Mutating a minibinder against Pro-Pro endopeptidase

The site on Pro-Pro endopeptidase from Clostridioides difficile posed a mixed chemical problem: aromatic rings, charged side chains and exposed backbone lay close together, and a binder had to displace water without stranding polar groups. All structures and binding outcomes here were computed, and none was measured.

Target sequence: DSTTIQQNKDTLSQIVVFPTGNYDKNEANAMVNRLANIDGKYLNALKQNNLKIKLLSGKLTDEKEYAYLKGVVPKGWEGTGKTWDDVPGLGGSTVALRIGFSNKGKGHDAINLELHETAHAIDHIVLNDISKSAQFKQIFAKEGRSLGNVNYLGVYPEEFFAESFAYYYLNQDTNSKLKSACPQTYSFLQNLAK

Starting binder, 84 residues: MSEEERRRLEEAKRELEAEDLDLDANLLDGKLYVIVPPEDAEEVLRIIERKLGPDDIRIKMKEAPRPSTPDGEPRVLIIVEFKD

Predicted complex (target, then binder):
């Protein structure tokens, strides 16, 4: 619905913070367009909670609020030679995303970086950590291993929620794949949007 | 922040790093940031309060950020600064 998508873009104009200086404006706009697929109920709630989605032209650790992560090795990354300086996005009580890193394989395994990380913020801020609820954990126990990446998505219900949310909203192909692989998760997300 | 407050934060950071705990501690812009497993957070708080005095500091605790790749349990972020 083009009217609904335009309303979502208007809401996102109050949420998204673009970087200063030079950046890839076409890709930044593409990221916003993909975020506009998220149900407006969630986008409006993020706006009301004053959540900002910061798009970055450089590393997360170049930002003052994340500079304390410089040189820190995330748990599980021991021996890889990588640190938080290599992480392209994060989501929770804040959202920060490197422009140009949206696709799977660009320093992450999510189907889409901005949707996955924004789903963490929606889970935490809007839905009161529903991914950790008994209701969602029951669904997770049954379906959490059905989207691949089982040592990650099959272990952490909050990650399965975020990735399922990203599949649901990214495009019709990913939406259909979620419905086929994870029907209870699909119904759960459909009912949350109501 | 005074130079003595900075020195005290640096001492607290060194003391935390000397513990046999799986933590990361960084001092930045007058704030001490500690990332630690949840089961060790109380011990870290005890050390911070002993070293810095609980009446003189502000402490925030929240879930630490996690990268999109797997491993391990969520960690706690403890942020400490001297009151104005």
């Amino acid at each position: 619905d083009s009217t609904t998508i335009q309303q979502n873009k208007d809401t996102l104009s109050q949420i998204v913070v673009f970087p200063t200086g030079n950046y890839d404006k076409n890709e930044a706009n593409a990221m916003v367009n993909r975020l506009a697929n998220i149900d407006g109920k969630y986008l409006n709630a993020l706006k009301q909670n004053n959540l900002k989605i910061k798009l970055l032209s450089g590393k997360l650790t170049d930002e003052k609020e994340y500079a304390y992560l410089k040189g820190v090795v995330p748990k599980g990354w021991e021996g890889t030679g990588k640190t938080w300086d290599d992480v392209p996005g994060l989501g929770g009580s804040t959202v920060a995303l490197r422009i140009g890193f949206s696709n799977k394989g660009k320093g992450h395994d999510a189907i889409n970086l901005e949707l996955h990380e924004t789903a963490h913020a929606i889970d935490h801020i809007v839905l009161n950590d529903i991914s950790k609820s008994a209701q969602f954990k029951q669904i997770f126990a049954k379906e959490g291993r059905s989207l691949g990446n089982v040592n990650y998505l099959g272990v952490y219900p909050e990650e399965f929620f975020a990735e399922s949310f990203a599949y649901y909203y990214l495009n019709q192909d990913t939406n259909s794949k979620l419905k086929s692989a994870c029907p209870q998760t699909y119904s759960f997300l459909q009912n949350l949007a109501k | 922040m005074s130079e003595e407050e900075r020195r005290r934060l640096e001492e607290a950071k060194r003391e935390l790093e000397a513990e046999d705990l799986d933590l990361d501690a960084n001092l930045l812009d007058g704030k001490l940031y500690v990332i630690v497993p949840p089961e060790d957070a109380e011990e870290v708080l005890r050390i911070i309060e002993r070293k810095l005095g609980p009446d003189d500091i502000r402490i925030k605790m929240k879930e630490a950020p996690r990268p999109s790749t797997p491993d391990g349990e969520p960690r706690v972020l403890i942020i400490v600064e001297f009151k104005d």

Each variant was made from, and compared with, the best binder so far, called the baseline.

1. Our model suggested that Asp24Asn, Ser68Ala and Thr69Pro together enhanced recognition of the target. In the binder's loop, Ser68 had hydrogen-bonded through its backbone to target Tyr152; the Ala68 backbone instead bonded to target Trp77, Gly89 and Glu117. Thr69 had only grazed the site, whereas Pro69 bonded backbone to backbone with target Asp109 and nestled against Ala110, His116 and Tyr152. Binder strand residue 24 stayed against target Val72. The loop seemed better seated, though no mutation could be credited alone. All three entered the baseline.

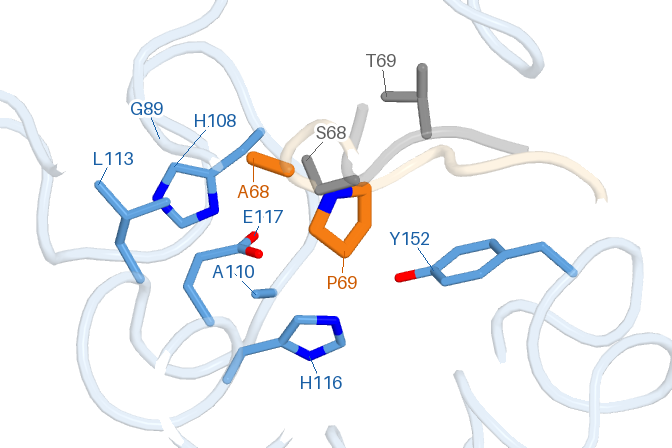
Thr69Pro and Ser68Ala, old side chains gray and new ones orange, with target Gly89, His116, Glu117 and Tyr152 in blue. Throughout, dashed lines are the polar contacts of just the one model drawn; the text counts only contacts that most of the models share.

2. For Arg6Glu, Leu28Val and Ala68Val, predicted binding showed a large loss relative to the baseline, which was kept. Helical Arg6 had made no lasting contact, strand residue Leu28 had rested on target Ala67 and Tyr68, and binder Ala68 had fitted against target Pro88 and His108. The variant could not be placed reliably, leaving its contacts unknown.

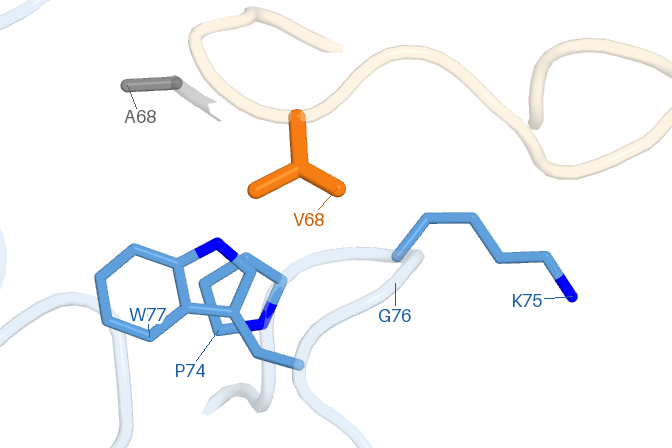
Ala68Val near target Pro74, Lys75 and Trp77, with the old binder laid onto the new pose.

3. All told, the Ala68Asn variant was predicted to bind more weakly, and it was dropped. Asn68 hydrogen-bonded to target Asp109, His116 and Tyr152 but gave up alanine's backbone bonds to Trp77, Gly89 and Glu117. The binder shifted, and its Arg66 lost a backbone bond to target Gly91. Accommodating the larger, polar amide apparently pulled the loop out of register.

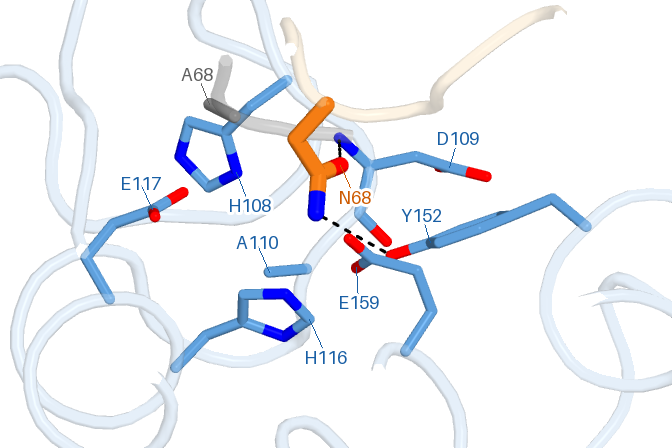
Ala68Asn with target His108, Asp109, His116 and Tyr152.

4. Modelling suggested that Leu28Val, Pro65Leu and Arg75Trp hindered recognition. Val28 kept leucine's partners, while loop residue Leu65 exchanged target Leu90 for Tyr66. Trp75 still lay against target Lys75, without arginine's like charge. However, the binder moved, losing the salt bridge from its Asp22 to target Lys75 and the bond from its Arg66 to target Gly91. That movement may have outweighed any electrostatic relief, and the baseline stood.

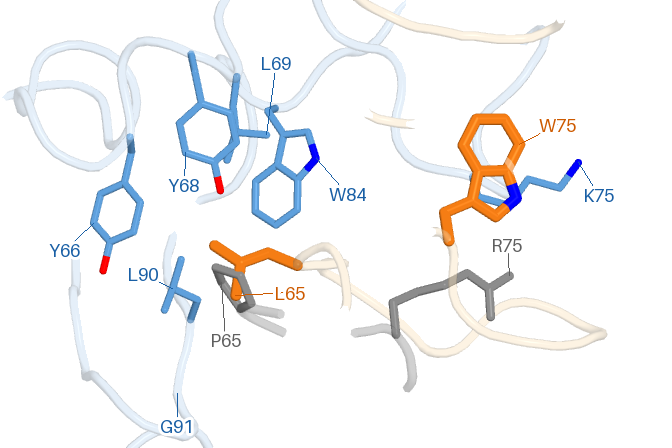
Pro65Leu and Arg75Trp with target Tyr66, Lys75, Trp84 and Leu90.

5. When Tyr33Ile, Pro65Val and Arg75Leu were examined, the result was a steep loss in computed binding. Strand residue Tyr33 had leaned on target Tyr68, Pro65 on target Trp84 and Leu90, and Arg75 on target Lys75. No trustworthy arrangement emerged to show which change mattered, and none was retained.

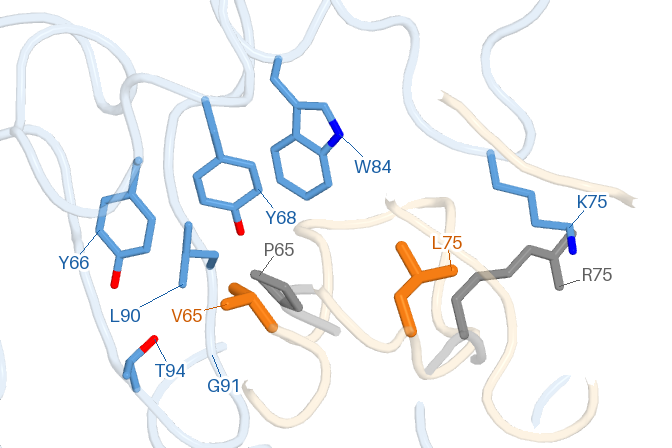
Pro65Val and Arg75Leu with target Lys75, Trp84 and Leu90.

6. Overall, the variant with Arg66Tyr, Pro69Asn and Gly72Trp was expected to bind far more weakly, and it was discarded. It removed the arginine that formed salt bridges with target Glu158 and Glu159, the proline beside target His116, and a flexible glycine whose backbone bonded to target Lys75. Any of these loop changes could have mattered, but the modelled complex was too uncertain to say.

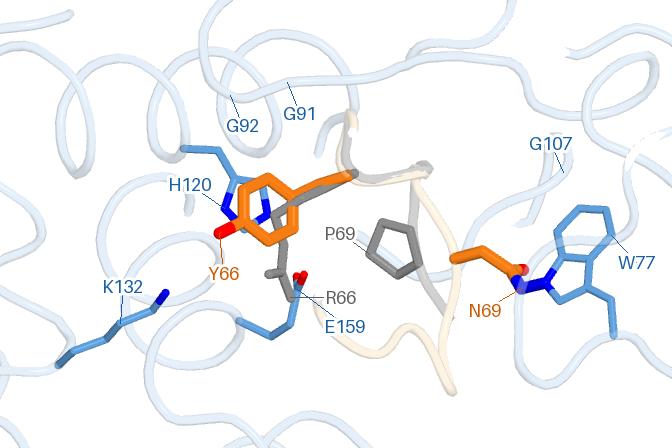
Arg66Tyr and Pro69Asn with target Trp77, Gly91, His120 and Glu159.

7. Our model suggested that Asp71Ala greatly enhanced recognition. Asp71, in the binder's loop, had held its negative charge near target Glu159. Alanine kept the contact without the charge, while binder Arg66 gained packing against that glutamate and binder Ile35 reached target Tyr68. Relief of repulsion between carboxylates was the likely reason. This variant became the baseline.

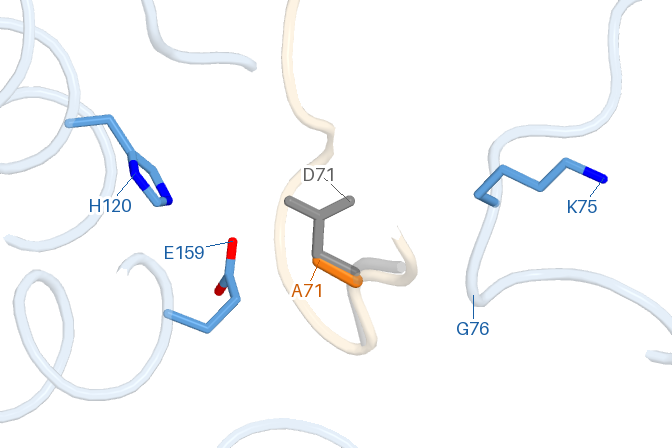
Asp71Ala with target Lys75, His120 and Glu159.

8. For Asn24Ser, Ala68Val and Ala71Gly, predicted binding fell far below the baseline, which was retained. Ser24 still touched target Val72. Val68 pressed against target Leu113 and Glu117 but lost the bond to Trp77, and Gly71 traded packing on target Glu159 for a backbone bond to Tyr152. Binder Pro65 also left target Trp84. Extra bulk and extra flexibility may together have unsettled the loop.

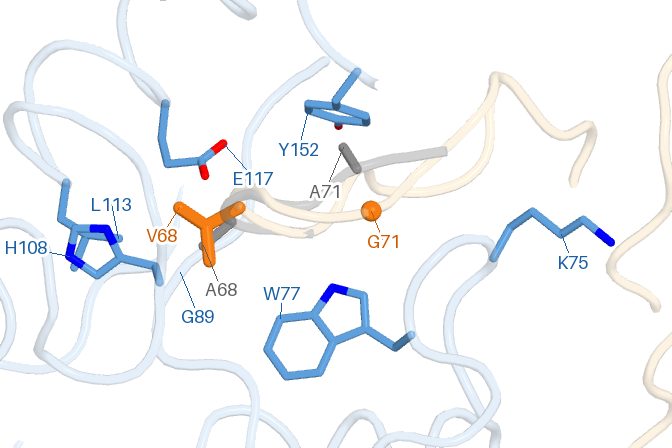
Ala68Val and Ala71Gly with target Trp77, Leu113, Glu117 and Tyr152.

9. All told, the Pro69Thr variant bound far more weakly in the model and was set aside. Threonine hydrogen-bonded to target Trp77, but proline's backbone bond to target Asp109 and its packing on Ala110, His116 and Tyr152 disappeared. This reversal isolated the value of Pro69, whose ring probably both filled the space and held the backbone in a suitable shape.

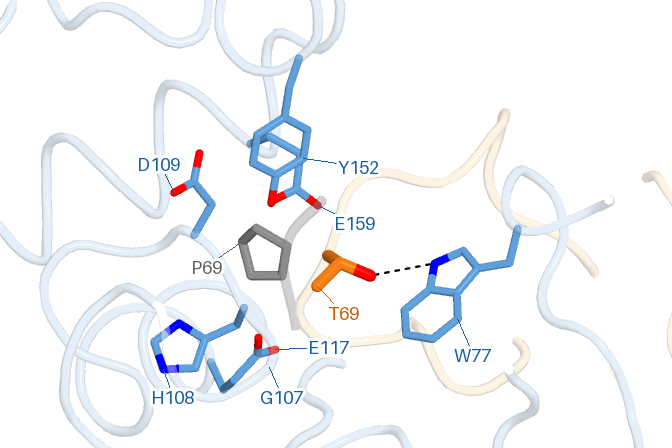
Pro69Thr with target Trp77, His108, Asp109 and Tyr152.

10. The calculations suggested that Ala68Val alone hindered recognition, so alanine stayed. Valine preserved the backbone hydrogen bonds and added packing against target Leu113 and Glu117. Elsewhere, binder Ile35, Glu63 and Arg66 lost their respective contacts with target Tyr68, His124 and His120. The branched side chain seemed to fit only at the expense of the surrounding interface.

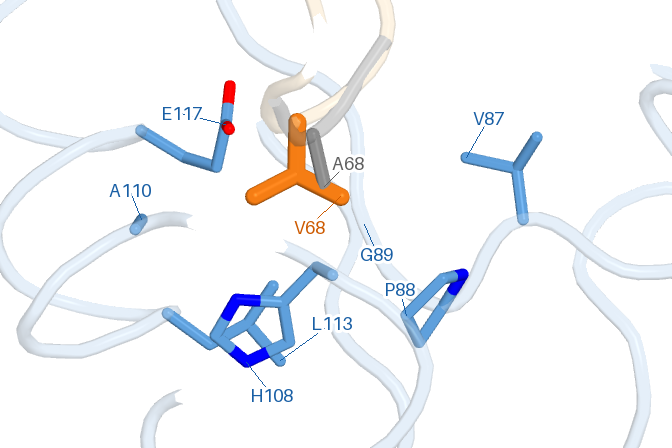
Ala68Val with target Pro88, His108, Leu113 and Glu117.

11. Binding was computed for Arg66His, and the result was a loss relative to the baseline. Histidine maintained the backbone bond to target Gly91 and contact with His120, but not the salt bridges to Glu158 and Glu159. Shorter and mostly neutral, it was presumably a poor partner for this acidic pair. Arginine was kept.

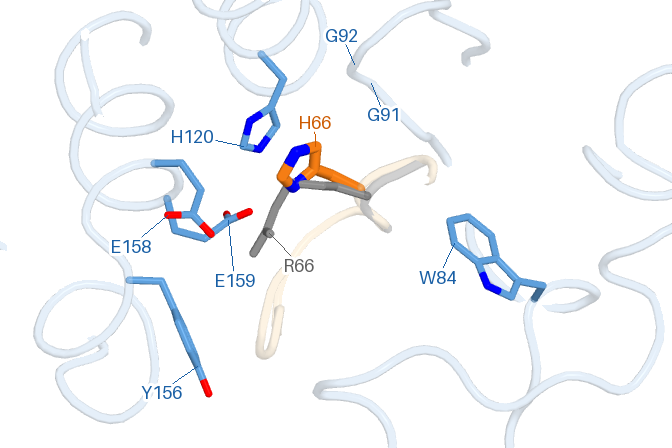
Arg66His with target Gly91, His120, Glu158 and Glu159.

12. Taken together, Leu28Met, Glu63Thr and Arg66Trp gave much weaker predicted binding and were not adopted. Met28 kept leucine's contacts, whereas strand residue Thr63 let go of target His124. Trp66 lay against target Glu158 and Glu159 without forming salt bridges, and binder Pro69 lost its bond to target Asp109. A need for positive charge at binder position 66 again seemed plausible, although this variant did not isolate it.

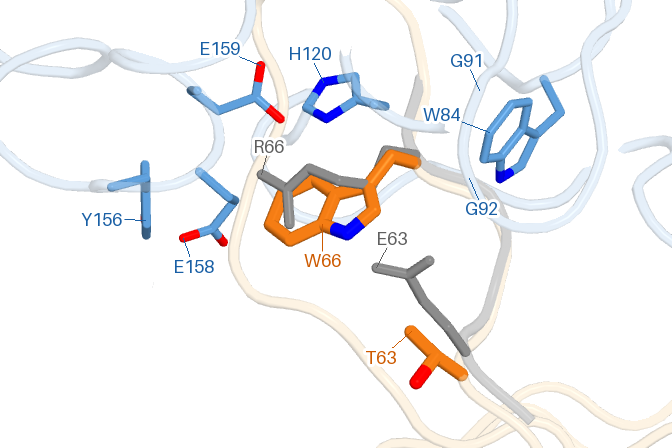
Arg66Trp and Glu63Thr with target Gly91, Glu158 and Glu159.

13. Our model suggested that Glu73Pro had little effect on recognition. Like glutamate, proline at this loop position rested against target Lys75 and Tyr156, although the backbone bond to Tyr156 was lost. Neither that bond nor the acidic side chain appeared essential. The baseline was unchanged.

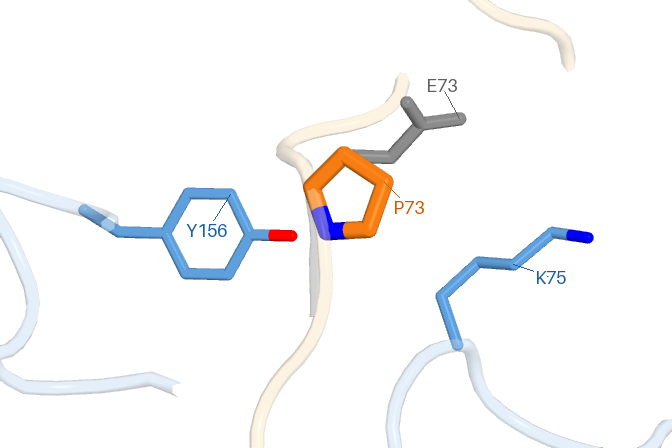
Glu73Pro with target Lys75 and Tyr156.

14. For Pro70Thr, the predicted result was a large loss of binding, and the baseline held. Pro70 had lain against target Trp77 and Tyr152, with a backbone bond to Trp77; threonine offered only a backbone bond to Tyr152. Binder Pro65 also parted from target Leu90. The rigid, nonpolar ring probably suited its aromatic neighbours and braced the loop.

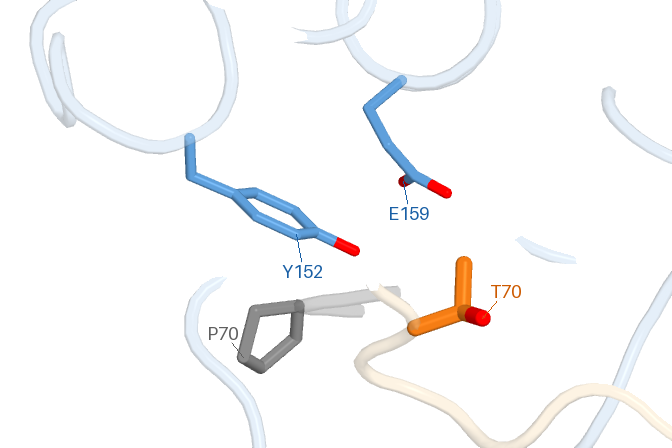
Pro70Thr near target Tyr152 and Glu159, with the old binder laid onto the new pose.

15. In sum, the variant with Asn24Tyr, Pro67Gln and Pro70Lys was predicted to bind far more weakly, and it was abandoned. Asn24 had touched target Val72, and Pro67 had been cradled by target Pro74, Trp77, Trp84 and Val87. Replacing both prolines with flexible polar residues plausibly spoiled the aromatic packing, but no dependable geometry was available to confirm this.

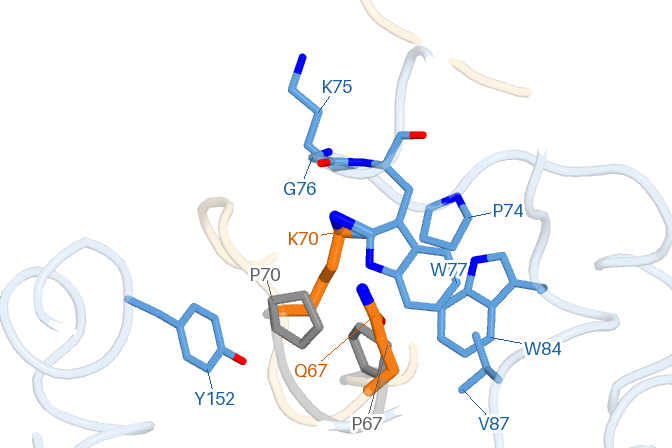
Pro67Gln and Pro70Lys with target Pro74, Trp77, Trp84 and Tyr152.

16. Modelling indicated that Asp56Arg, Glu63Leu and Ala71Gly hindered recognition. Binder loop residue 56 made no stable contact in either form. Leu63 stayed on target His124 and removed a like charge near Asp129, but Gly71 only brushed target Glu159, and binder Glu73 lost its bond to target Tyr156. Losing alanine's methyl group may have loosened the loop, though this was not tested alone. The baseline remained.

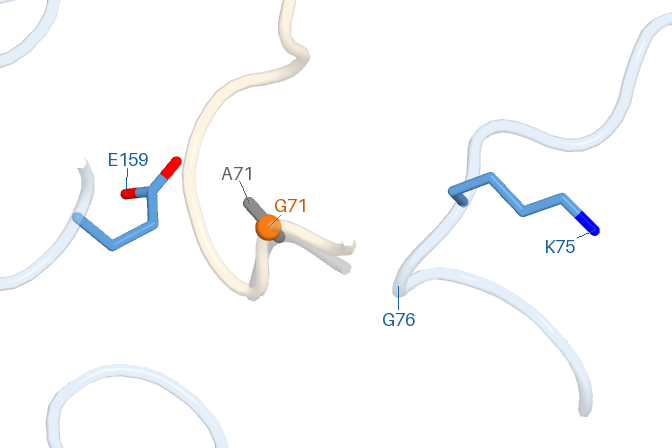
Ala71Gly with target Lys75, Gly76 and Glu159.

17. For Ile35Val, Glu73Pro and Arg75Gln, computed binding showed a slight gain over the baseline. The shorter Val35, on a strand, scarcely reached target Tyr68, and Pro73 kept the packing against target Lys75 and Tyr156. Gln75 touched target Lys75 without arginine's positive charge. Reduced repulsion was a reasonable explanation, since Glu73Pro alone had been neutral, but it was not isolated. All three mutations were carried forward.

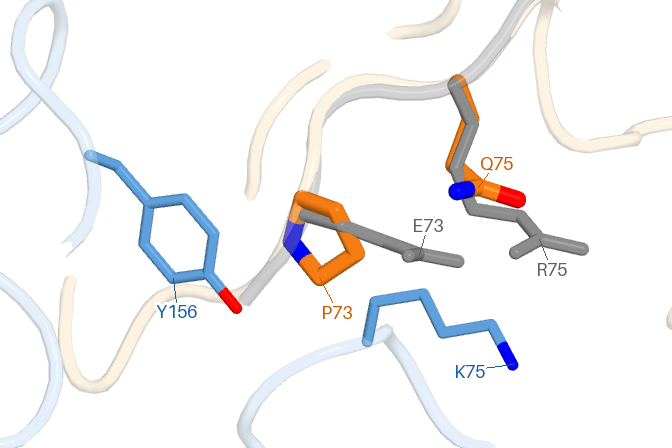
Glu73Pro and Arg75Gln with target Lys75 and Tyr156.

18. All told, the variant with Asn24Thr, Glu63Gly and Pro69Thr was expected to bind more weakly, and it was not kept. Thr24 remained on target Val72, but Gly63 lost target Ser93 and His124. Thr69 still hydrogen-bonded to target Asp109 while missing Ala110 and His116, and binder Arg66 lost its bond to target Gly91. This agreed with the earlier cost of removing Pro69, although the other mutations may have contributed.

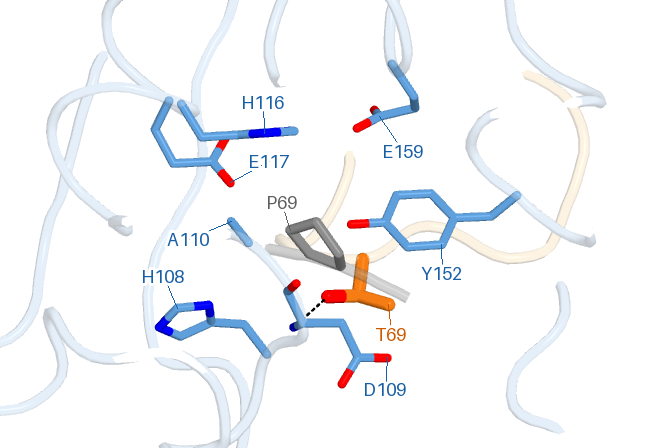
Pro69Thr with target Asp109, Ala110, His116 and Tyr152.

Variant 17 was the best design, carrying Asp24Asn, Ile35Val, Ser68Ala, Thr69Pro, Asp71Ala, Glu73Pro and Arg75Gln. Its interface was modelled with confidence, and its predicted binding was far better than that of the starting binder.

Final sequence: MSEEERRRLEEAKRELEAEDLDLNANLLDGKLYVVVPPEDAEEVLRIIERKLGPDDIRIKMKEAPRPAPPAGPPQVLIIVEFKD

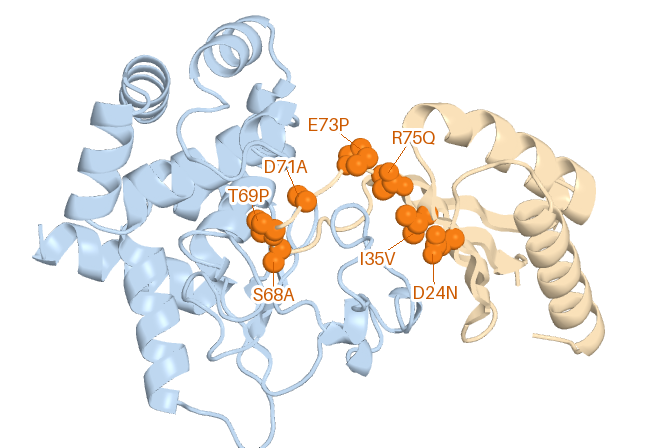
The final complex, target pale blue and binder pale orange, with side chains that differ from the start as orange spheres.

The predictions favored an interface carried by binder loop positions 66 to 71. They preferred a long, positive arginine at 66 for target Glu158 and Glu159, and a small alanine at 68, where the backbone bonded closely to the target. Rigid prolines suited binder positions 69 and 70 among the target's aromatic rings, and probably also 67, which was never mutated alone. Neutral alanine suited position 71. Binder Leu28, Tyr33 and Leu77 supplied supporting hydrophobic contact around target Tyr68.

Within the binder, the predictions argued against larger side chains at 68, aromatic replacements at 66, loss of the central prolines and an acid at 71, and more tentatively against glycine at 71 or a positive charge facing target Lys75.